Biochemist: The target is the HTH deoR-type domain-containing protein from an Acidobacteriota bacterium.
Target sequence: MNSTEMMRREILRLAGATARSAFINVRRISAFYNVPEKTVRSELTKLADENRIRLAGWDGRQVRPLAEWRNREEFVENSPEGFPVRVELVE
Starting binder sequence: SVEEEIEEILEEIVESNDPGEQQELTDRLQEIVDEDPEMIEFVMKISILFFMETDSDAAFDVLNKFGALEAERLRQ

Folding the sequences together gives this model.
Amino acid sequence: MNSTEMMRREILRLAGATARSAFINVRRISAFYNVPEKTVRSELTKLADENRIRLAGWDGRQVRPLAEWRNREEFVENSPEGFPVRVELVE
Amino acid sequence: SVEEEIEEILEEIVESNDPGEQQELTDRLQEIVDEDPEMIEFVMKISILFFMETDSDAAFDVLNKFGALEAERLRQ
């Protein structure tokens, strides 16, 4: 099992342990798995595309569902370093 | 104001080194939110701002507590 798969499993575990919804400390995940923060966000968008999670992020003013963001690339590439991301498990 | 009280409580949580004190302060946040559920989003906003400014685990924990509360309320 590669580190990307381990990272995804850990994020899903954290959300499950927190009443099916958790903010994810992207900086800590990035550091632990030795991947860029944008890689963490990119993997989260893949999980969302697979309908395994719903995502919301801080847009500078409020926490907003990713579906309401103007541009997913902006979320992946341009989010401020360390910005937390909310992950909610789909049921 | 309620907003100023929330900001002061979170500042004290972040500055505290005592988990018991942090819990008491978190309980005060819960009491405020119980009386005024609209303040949940404000608590989350302030927690995010403190976390981004200070990298505080305590601010992040408050964020997660009230984020989970908001998520549960929205599902109902």
Every structure and every binding outcome we discuss is computed; none has been measured. The starting binder is the first reference. Begin with glutamate in place of Ala68, on the binder's fourth helix, where the alanine only grazes the target's Thr18. Is binding better after that mutation, or not?

Structural biologist: Not better; predicted binding is about unchanged, so the reference stays as it is. Glu68 does reach further, resting against Thr18 and Ala19 of the target. Those extra contacts probably sit at the margin of the interface, where they add little.

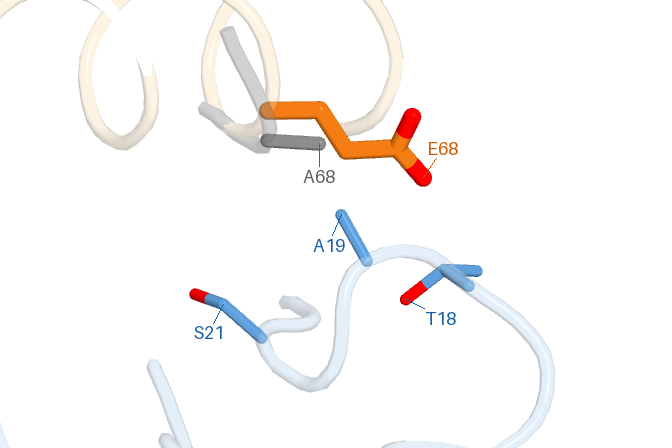
Close-up of glutamate in place of Ala68, with the old side chain in gray, the new one in orange and the target's Thr18, Ala19 and Ser21 in blue. In every panel, a dashed line is a polar contact in that particular model; the text counts only contacts that most of the models share.

Biochemist: The next candidate carries three mutations: arginine in place of Asp55, valine in place of Gly67 and tyrosine in place of Glu70. In the reference, Asp55 sits in a loop and forms a salt bridge with the target's Arg27. On the fourth helix, Gly67 gives a backbone hydrogen bond to the target's Arg86, and Glu70 forms a salt bridge with that same arginine. With this variant, does the binder become less sticky toward the target?

Structural biologist: Yes, much less sticky, by prediction. The model no longer settles on a dependable placement for the binder, so there are no new contacts to interpret. One likely contributor is charge: Arg55 would bring a positive side chain towards the target's positive Arg27. The three changes came together, so their shares can't be separated. The reference is kept.

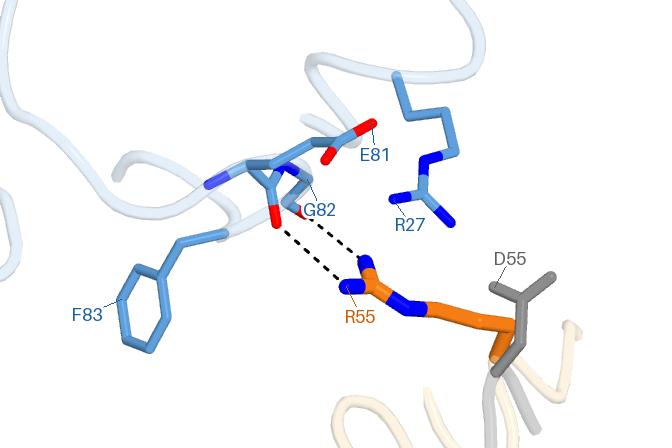
Close-up of arginine in place of Asp55, with the target's Arg27, Glu81, Gly82 and Phe83.

Biochemist: Now valine in place of Ile48, methionine in place of Leu63 and methionine in place of Glu70. Ile48, on the binder's third helix, lies against the target's Trp58. Leu63, on the fourth, touches the target's Phe23 and Pro84, and Glu70 holds its salt bridge with Arg86. If we make these mutations, do we lose affinity?

Structural biologist: Yes, predicted affinity falls a long way, and again the binder has no reliable position on the target. Valine is smaller than isoleucine and may cover Trp58 less well, but nothing here isolates that effect from the other two. The reference doesn't change.

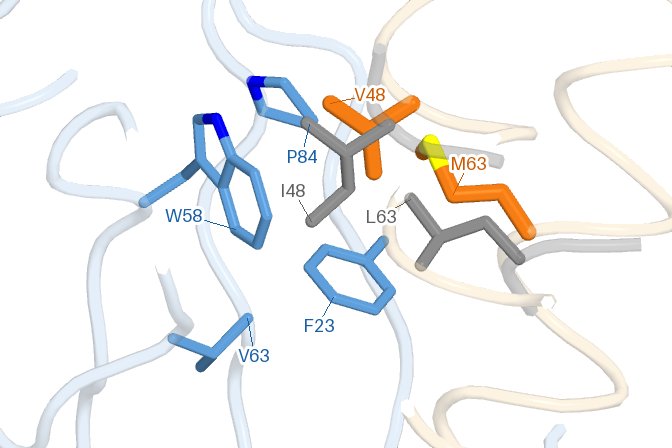
Close-up of valine in place of Ile48 and methionine in place of Leu63, with the target's Phe23, Trp58, Val63 and Pro84.

Biochemist: Briefly: glutamine in place of Asn64, and binding? This asparagine is on the fourth helix. It lies against the target's Phe23, and its side chain hydrogen-bonds to the backbone of that residue.

Structural biologist: No real effect predicted, and the reference stands. Gln64 keeps both interactions with Phe23 and also touches Thr18 and Ala22, while the binder's Lys45 loses its contact with Trp58. Glutamine carries the same amide group as asparagine, which probably explains why the hydrogen bond survives the longer side chain.

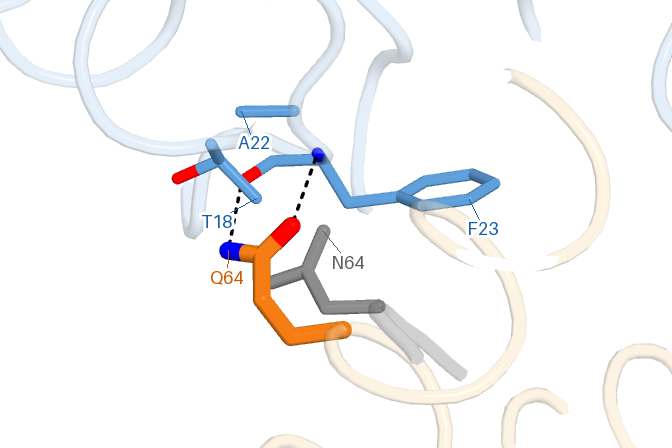
Close-up of glutamine in place of Asn64, with the target's Thr18, Ala22 and Phe23.

Biochemist: The next candidate has alanine in place of Met44, methionine in place of Ile48 and leucine in place of Phe60. Met44 and Ile48 are on the third helix, touching the target's Phe23 and Trp58 respectively. Phe60, on the fourth, lies against Phe23, Ile24 and Asn25. Is binding impaired by this set?

Structural biologist: Yes, badly impaired in the prediction, with no trustworthy arrangement of the two chains. Leu60 gives up an aromatic ring that faced Phe23, a plausible part of the loss. Ala44 also shortens a side chain, and the set can't tell us which change matters most. The reference is retained.

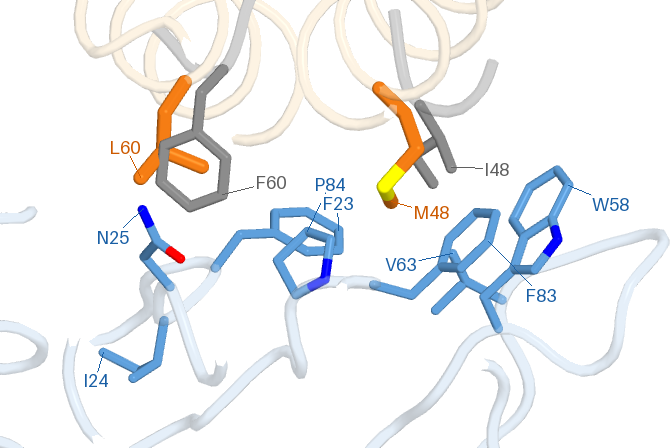
Close-up of methionine in place of Ile48 and leucine in place of Phe60, with the target's Phe23, Ile24, Asn25, Trp58, Val63, Phe83 and Pro84.

Biochemist: Consider phenylalanine in place of Asp55, leucine in place of Phe60 and threonine in place of Leu63. These replace the loop's salt bridge with the target's Arg27, the aromatic contact with Phe23, Ile24 and Asn25, and the leucine's contact with Phe23 and Pro84. Can you say whether the binder then attaches to the target better than before?

Structural biologist: No, it is predicted to attach much less well, and its position on the target is unresolved. Phe55 has no charge to pair with Arg27, which may be one reason. The other two mutations could matter as much, and the reference is unchanged.

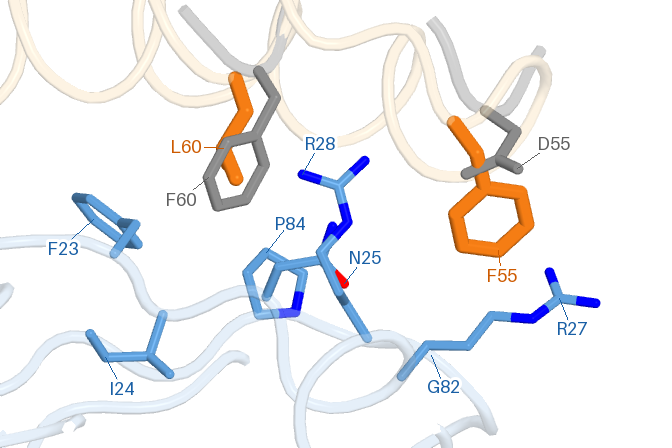
Close-up of leucine in place of Phe60 and phenylalanine in place of Asp55, with the target's Phe23, Ile24, Asn25, Arg27, Arg28, Gly82 and Pro84.

Biochemist: Take serine in place of Met52, a single mutation near the end of the third helix. The methionine lies against the target's Gly82 and Phe83. Is binding better afterwards, or not?

Structural biologist: Better, yes, by a plain margin in the prediction. This candidate becomes the reference. Ser52 still touches Phe83, and its backbone now hydrogen-bonds to the target's Arg27. The binder's Leu49 gains contact with Trp58 and Phe83, while Arg75 loses a hydrogen bond to the backbone of Ala19. The smaller serine probably leaves Leu49 more room against those aromatic residues.

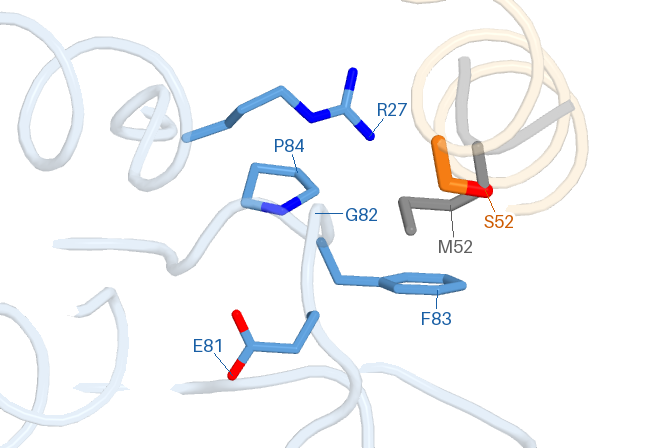
Close-up of serine in place of Met52, with the target's Arg27, Glu81, Gly82, Phe83 and Pro84.

Biochemist: On that Ser52 reference, put tyrosine in place of Phe51, methionine in place of Phe60 and tyrosine in place of Ala71. Phe51 touches the target's Asn25 and Pro84; Phe60 lies against Phe23, Ile24 and Asn25; Ala71 has only slight contact with Ser21 and Arg86. Does the binder become less sticky?

Structural biologist: Yes, less sticky, by a plain predicted margin, so Ser52 alone remains the reference. Tyr51 gains a hydrogen bond to Asn25 and keeps Pro84, and Tyr71 reaches Ser21 and Glu88. However, Met60 touches only Asn25 and Pro84, and the binder's Asn64 no longer lies against Phe23. Weaker cover of Phe23 may outweigh the gains, though the three mutations aren't separated.

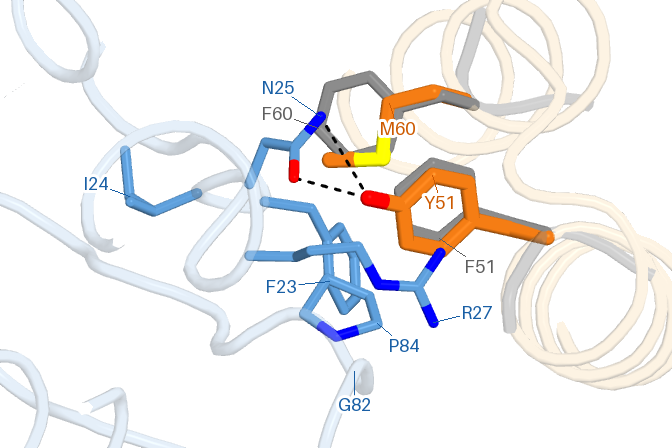
Close-up of methionine in place of Phe60 and tyrosine in place of Phe51, with the target's Phe23, Ile24, Asn25, Arg27, Gly82 and Pro84.

Biochemist: Next, methionine in place of Phe51, tyrosine in place of Leu63 and tryptophan in place of Asn64. Phe51 meets Asn25 and Pro84, Leu63 meets Phe23 and Pro84, and Asn64 both touches Phe23 and hydrogen-bonds to its backbone. Do we lose affinity?

Structural biologist: Yes, a great deal of it, according to the prediction, which finds no settled binding position. Trp64 is far bulkier than asparagine and lacks its amide, so it may fit poorly beside Phe23. That remains a guess with three mutations at once. The reference carries on unaltered.

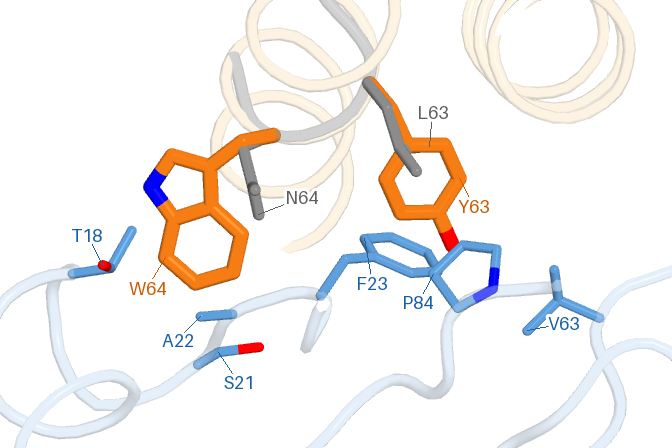
Close-up of tryptophan in place of Asn64 and tyrosine in place of Leu63, laid onto the earlier design's pose, with the target's Thr18, Ser21, Ala22, Phe23, Val63 and Pro84.

Biochemist: Briefly: tyrosine in place of Ile48, and binding? In the current reference this isoleucine touches the target's Trp58, Phe83 and Pro84.

Structural biologist: It impairs binding severely, by prediction, and isn't carried forward. Yet Tyr48 touches more of the target: Phe23 and Val63 as well as the original three, plus a hydrogen bond to the backbone of Pro84. Phe60 also gains Pro84, while Asp55 loses its close packing with Arg27. These contacts don't explain so large a drop.

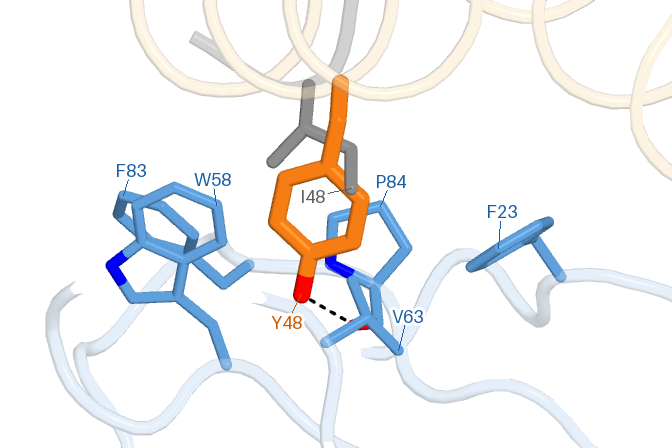
Close-up of tyrosine in place of Ile48, with the target's Phe23, Trp58, Val63, Phe83 and Pro84.

Biochemist: Is binding impaired by leucine in place of Met44? The methionine, on the third helix, lies against the target's Phe23.

Structural biologist: Yes, strongly impaired in the prediction, and the reference holds. Leu44 keeps no lasting contact with the target. Phe60 gains Pro84, but Asn64 stops touching Phe23, and Arg86 loses both Gly67's backbone hydrogen bond and Glu70's salt bridge. Losing those polar links to Arg86 is a plausible reason for the fall.

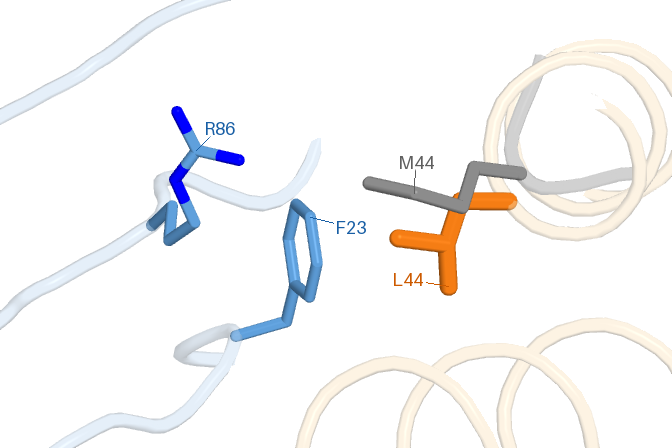
Close-up of leucine in place of Met44, with the target's Phe23 and Arg86.

Biochemist: The next candidate combines methionine in place of Ile48, glutamate in place of Asp55 and glutamate in place of Gly67. Ile48 touches Trp58, Phe83 and Pro84; Asp55 forms salt bridges with Arg27 and Arg28; Gly67 offers Arg86 a backbone hydrogen bond. Does the binder attach to the target better than before?

Structural biologist: Yes, much better, by prediction, and all three mutations join Ser52 in the new reference. Met48 adds Phe23 and Val63 to its contacts. Glu55 keeps only the Arg27 salt bridge. Glu67 hydrogen-bonds to Ser21 and touches Phe23 and Arg86. Phe60 gains Pro84, and Arg75 regains the backbone of Ala19. There are losses too: Met44 leaves Phe23, Ser52 drops its backbone hydrogen bond and Glu70 its salt bridge. Glu67's negative charge beside Arg86 may help, but this set alone can't assign the credit.

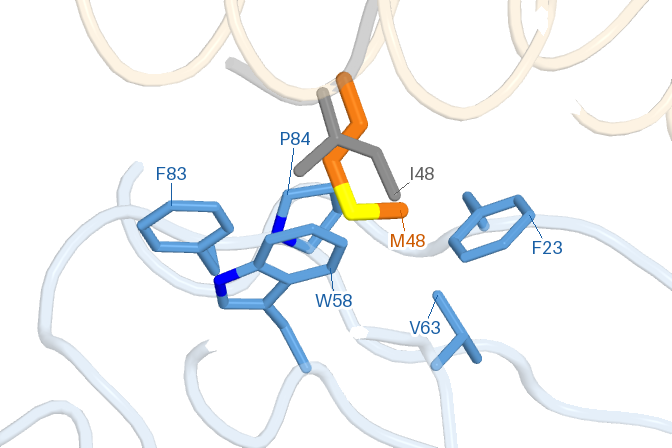
Close-up of methionine in place of Ile48, with the target's Phe23, Trp58, Val63, Phe83 and Pro84.

Biochemist: Then test that position alone: serine in place of Glu67, which now hydrogen-bonds to Ser21 and touches Ser21, Phe23 and Arg86. Is binding better, or not?

Structural biologist: Not. It's much worse in the prediction, so Glu67 stays in the reference. Ser67 touches only Phe23; Met44 returns to Phe23, but Arg75 loses the backbone of Ala19. Serine is shorter and uncharged, which probably costs the link to Ser21 and the favourable charge near Arg86.

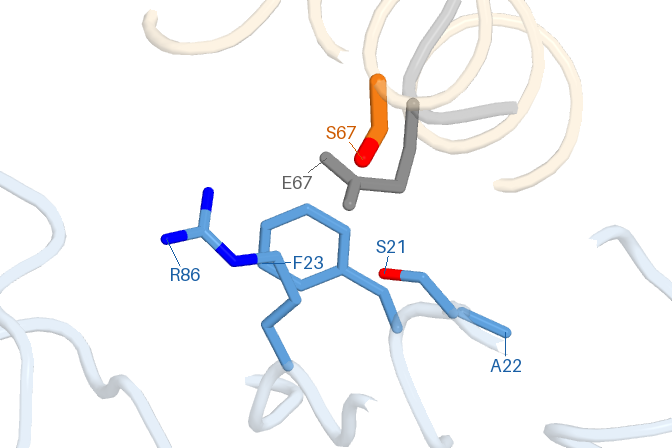
Close-up of serine in place of Glu67, with the target's Ser21, Ala22, Phe23 and Arg86.

Biochemist: With leucine in place of Arg75, towards the end of the fourth helix, does the binder become less sticky? The arginine side chain hydrogen-bonds to the backbone of the target's Ala19.

Structural biologist: Yes, plainly less sticky, as predicted, and the reference keeps its arginine. Leu75 makes no lasting contact. Its side chain can't form hydrogen bonds, which likely accounts for at least part of the loss.

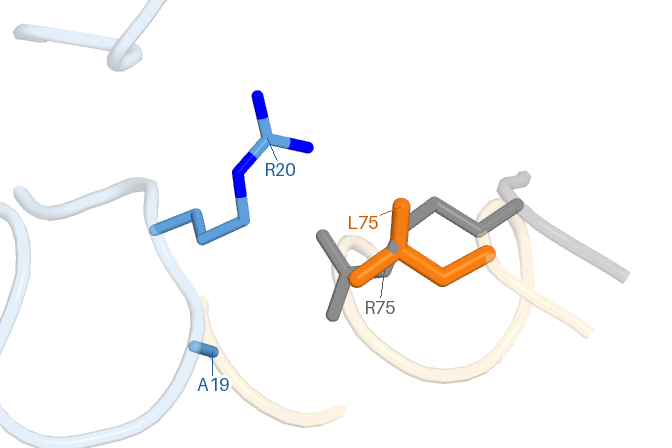
Close-up of leucine in place of Arg75, with the target's Ala19 and Arg20.

Biochemist: Now phenylalanine in place of Leu49, tryptophan in place of Phe51 and leucine in place of Glu55. Leu49 touches Trp58 and Phe83, Phe51 touches Asn25 and Pro84, and Glu55 pairs with Arg27. Do we lose affinity?

Structural biologist: Yes, predicted affinity drops sharply, and the binder can't be placed with confidence. Leu55 can't form a salt bridge with Arg27, a probable contributor. The two larger aromatic side chains may also be at fault, and the reference is left alone.

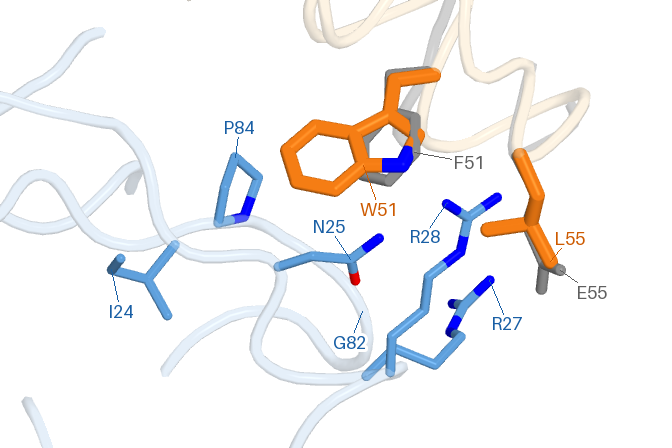
Close-up of tryptophan in place of Phe51 and leucine in place of Glu55, with the target's Ile24, Asn25, Arg27, Arg28, Gly82 and Pro84.

Biochemist: Briefly: isoleucine in place of Leu49, histidine in place of Ser52 and glycine in place of Ala71, and binding? Leu49 touches Trp58 and Phe83, Ser52 touches Phe83, and Ala71 lightly brushes Ala19 and Ser21.

Structural biologist: Together they impair it, by a plain predicted margin, and none is adopted. His52 gains a hydrogen bond to the backbone of Glu81 and contact with Gly82, while keeping Phe83. Ile49 keeps Trp58 but loses Phe83, and Gly71 touches nothing steadily. The bulkier His52 may crowd out Leu49's old contact, but the set doesn't prove it.

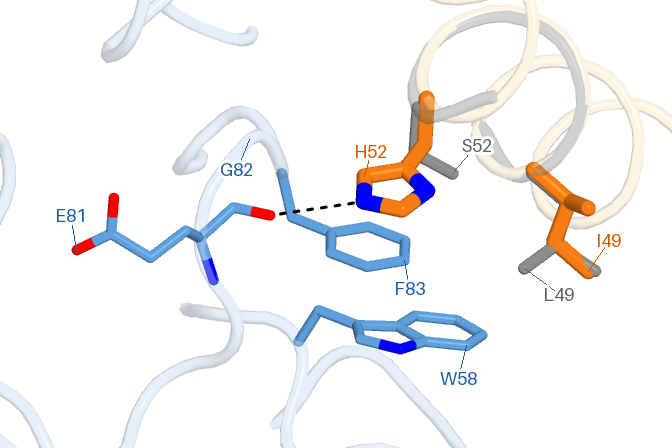
Close-up of histidine in place of Ser52 and isoleucine in place of Leu49, with the target's Trp58, Glu81, Gly82 and Phe83.

Biochemist: Is binding impaired by lysine in place of Glu55, methionine in place of Phe60 and serine in place of Asn64? Glu55 has its salt bridge with Arg27; Phe60 touches Phe23, Ile24, Asn25 and Pro84; Asn64 touches Phe23 and hydrogen-bonds to its backbone.

Structural biologist: Yes, severely, in the prediction, which again gives no firm pose. Lys55 would set positive charge against Arg27, a likely part of the problem. The reference remains, since nothing separates that from the other two changes.

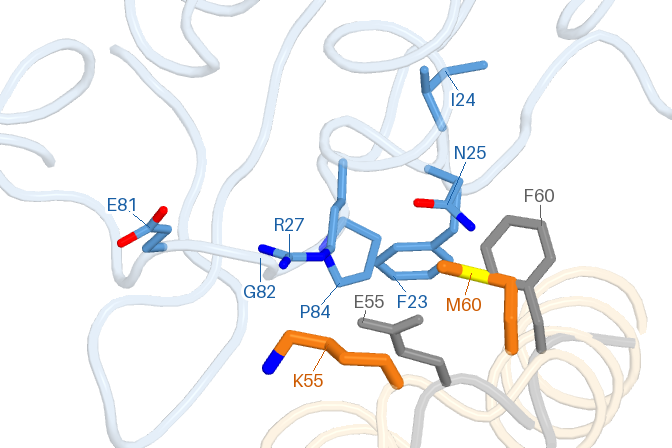
Close-up of methionine in place of Phe60 and lysine in place of Glu55, with the target's Phe23, Ile24, Asn25, Arg27, Glu81, Gly82 and Pro84.

Biochemist: And proline in place of Asp57, with tyrosine in place of both Phe60 and Leu63? Asp57 forms a salt bridge with the target's Arg28, Phe60 covers Phe23, Ile24, Asn25 and Pro84, and Leu63 touches Phe23. Does this variant attach better than before?

Structural biologist: No, much less well, by prediction, with no dependable contacts to read. Pro57 has no charge to offer Arg28, which may contribute alongside the two tyrosines. The reference is kept.

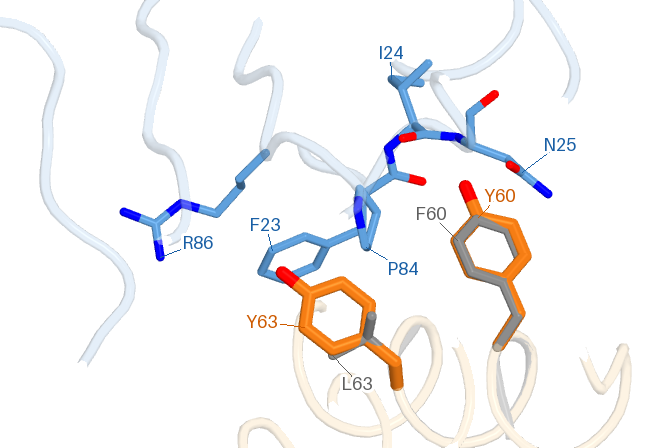
Close-up of tyrosine in place of Phe60 and of Leu63, laid onto the earlier design's pose, with the target's Phe23, Ile24, Asn25, Pro84 and Arg86.

Biochemist: Which design is best overall?

Structural biologist: The one with Met48, Ser52, Glu55 and Glu67, predicted to bind much better than the start.
Final binder sequence: SVEEEIEEILEEIVESNDPGEQQELTDRLQEIVDEDPEMIEFVMKISMLFFSETESDAAFDVLNKFEALEAERLRQ

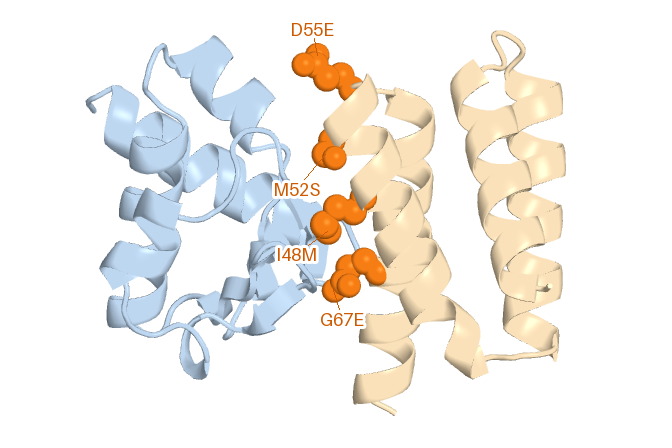
The whole final complex, with the target in pale blue, the binder in pale orange and the side chains that differ from the start as orange spheres.

Biochemist: What does this target want from a binder?

Structural biologist: The predictions favor a greasy centre with charges placed around it. On the third helix, Met48 and Leu49 cover the target's Trp58 and Phe83. Position 48 is sensitive: tyrosine alone fails there despite ample contact, and methionine succeeds only in one combination. Position 52 favors small serine over methionine. On the fourth helix, keep Phe60 and Leu63 against Phe23, and Phe51 against Asn25 and Pro84; every set that changes them does worse, though none was changed alone. Position 64 needs an amide, since asparagine and glutamine perform alike.

For charge, the clearest case is Glu67, near Ser21 and Arg86, because serine there is much worse. Keep an acid at 55 for Arg27 and at 57 for Arg28, though the evidence at both comes from combined mutations. Arg75 helps at the backbone of Ala19. Avoid positive or greasy side chains facing the target's arginines, and don't trade Met44 for leucine. Above all, don't judge a mutation by added contacts alone: Tyr48 and Glu68 both gain them without any predicted benefit.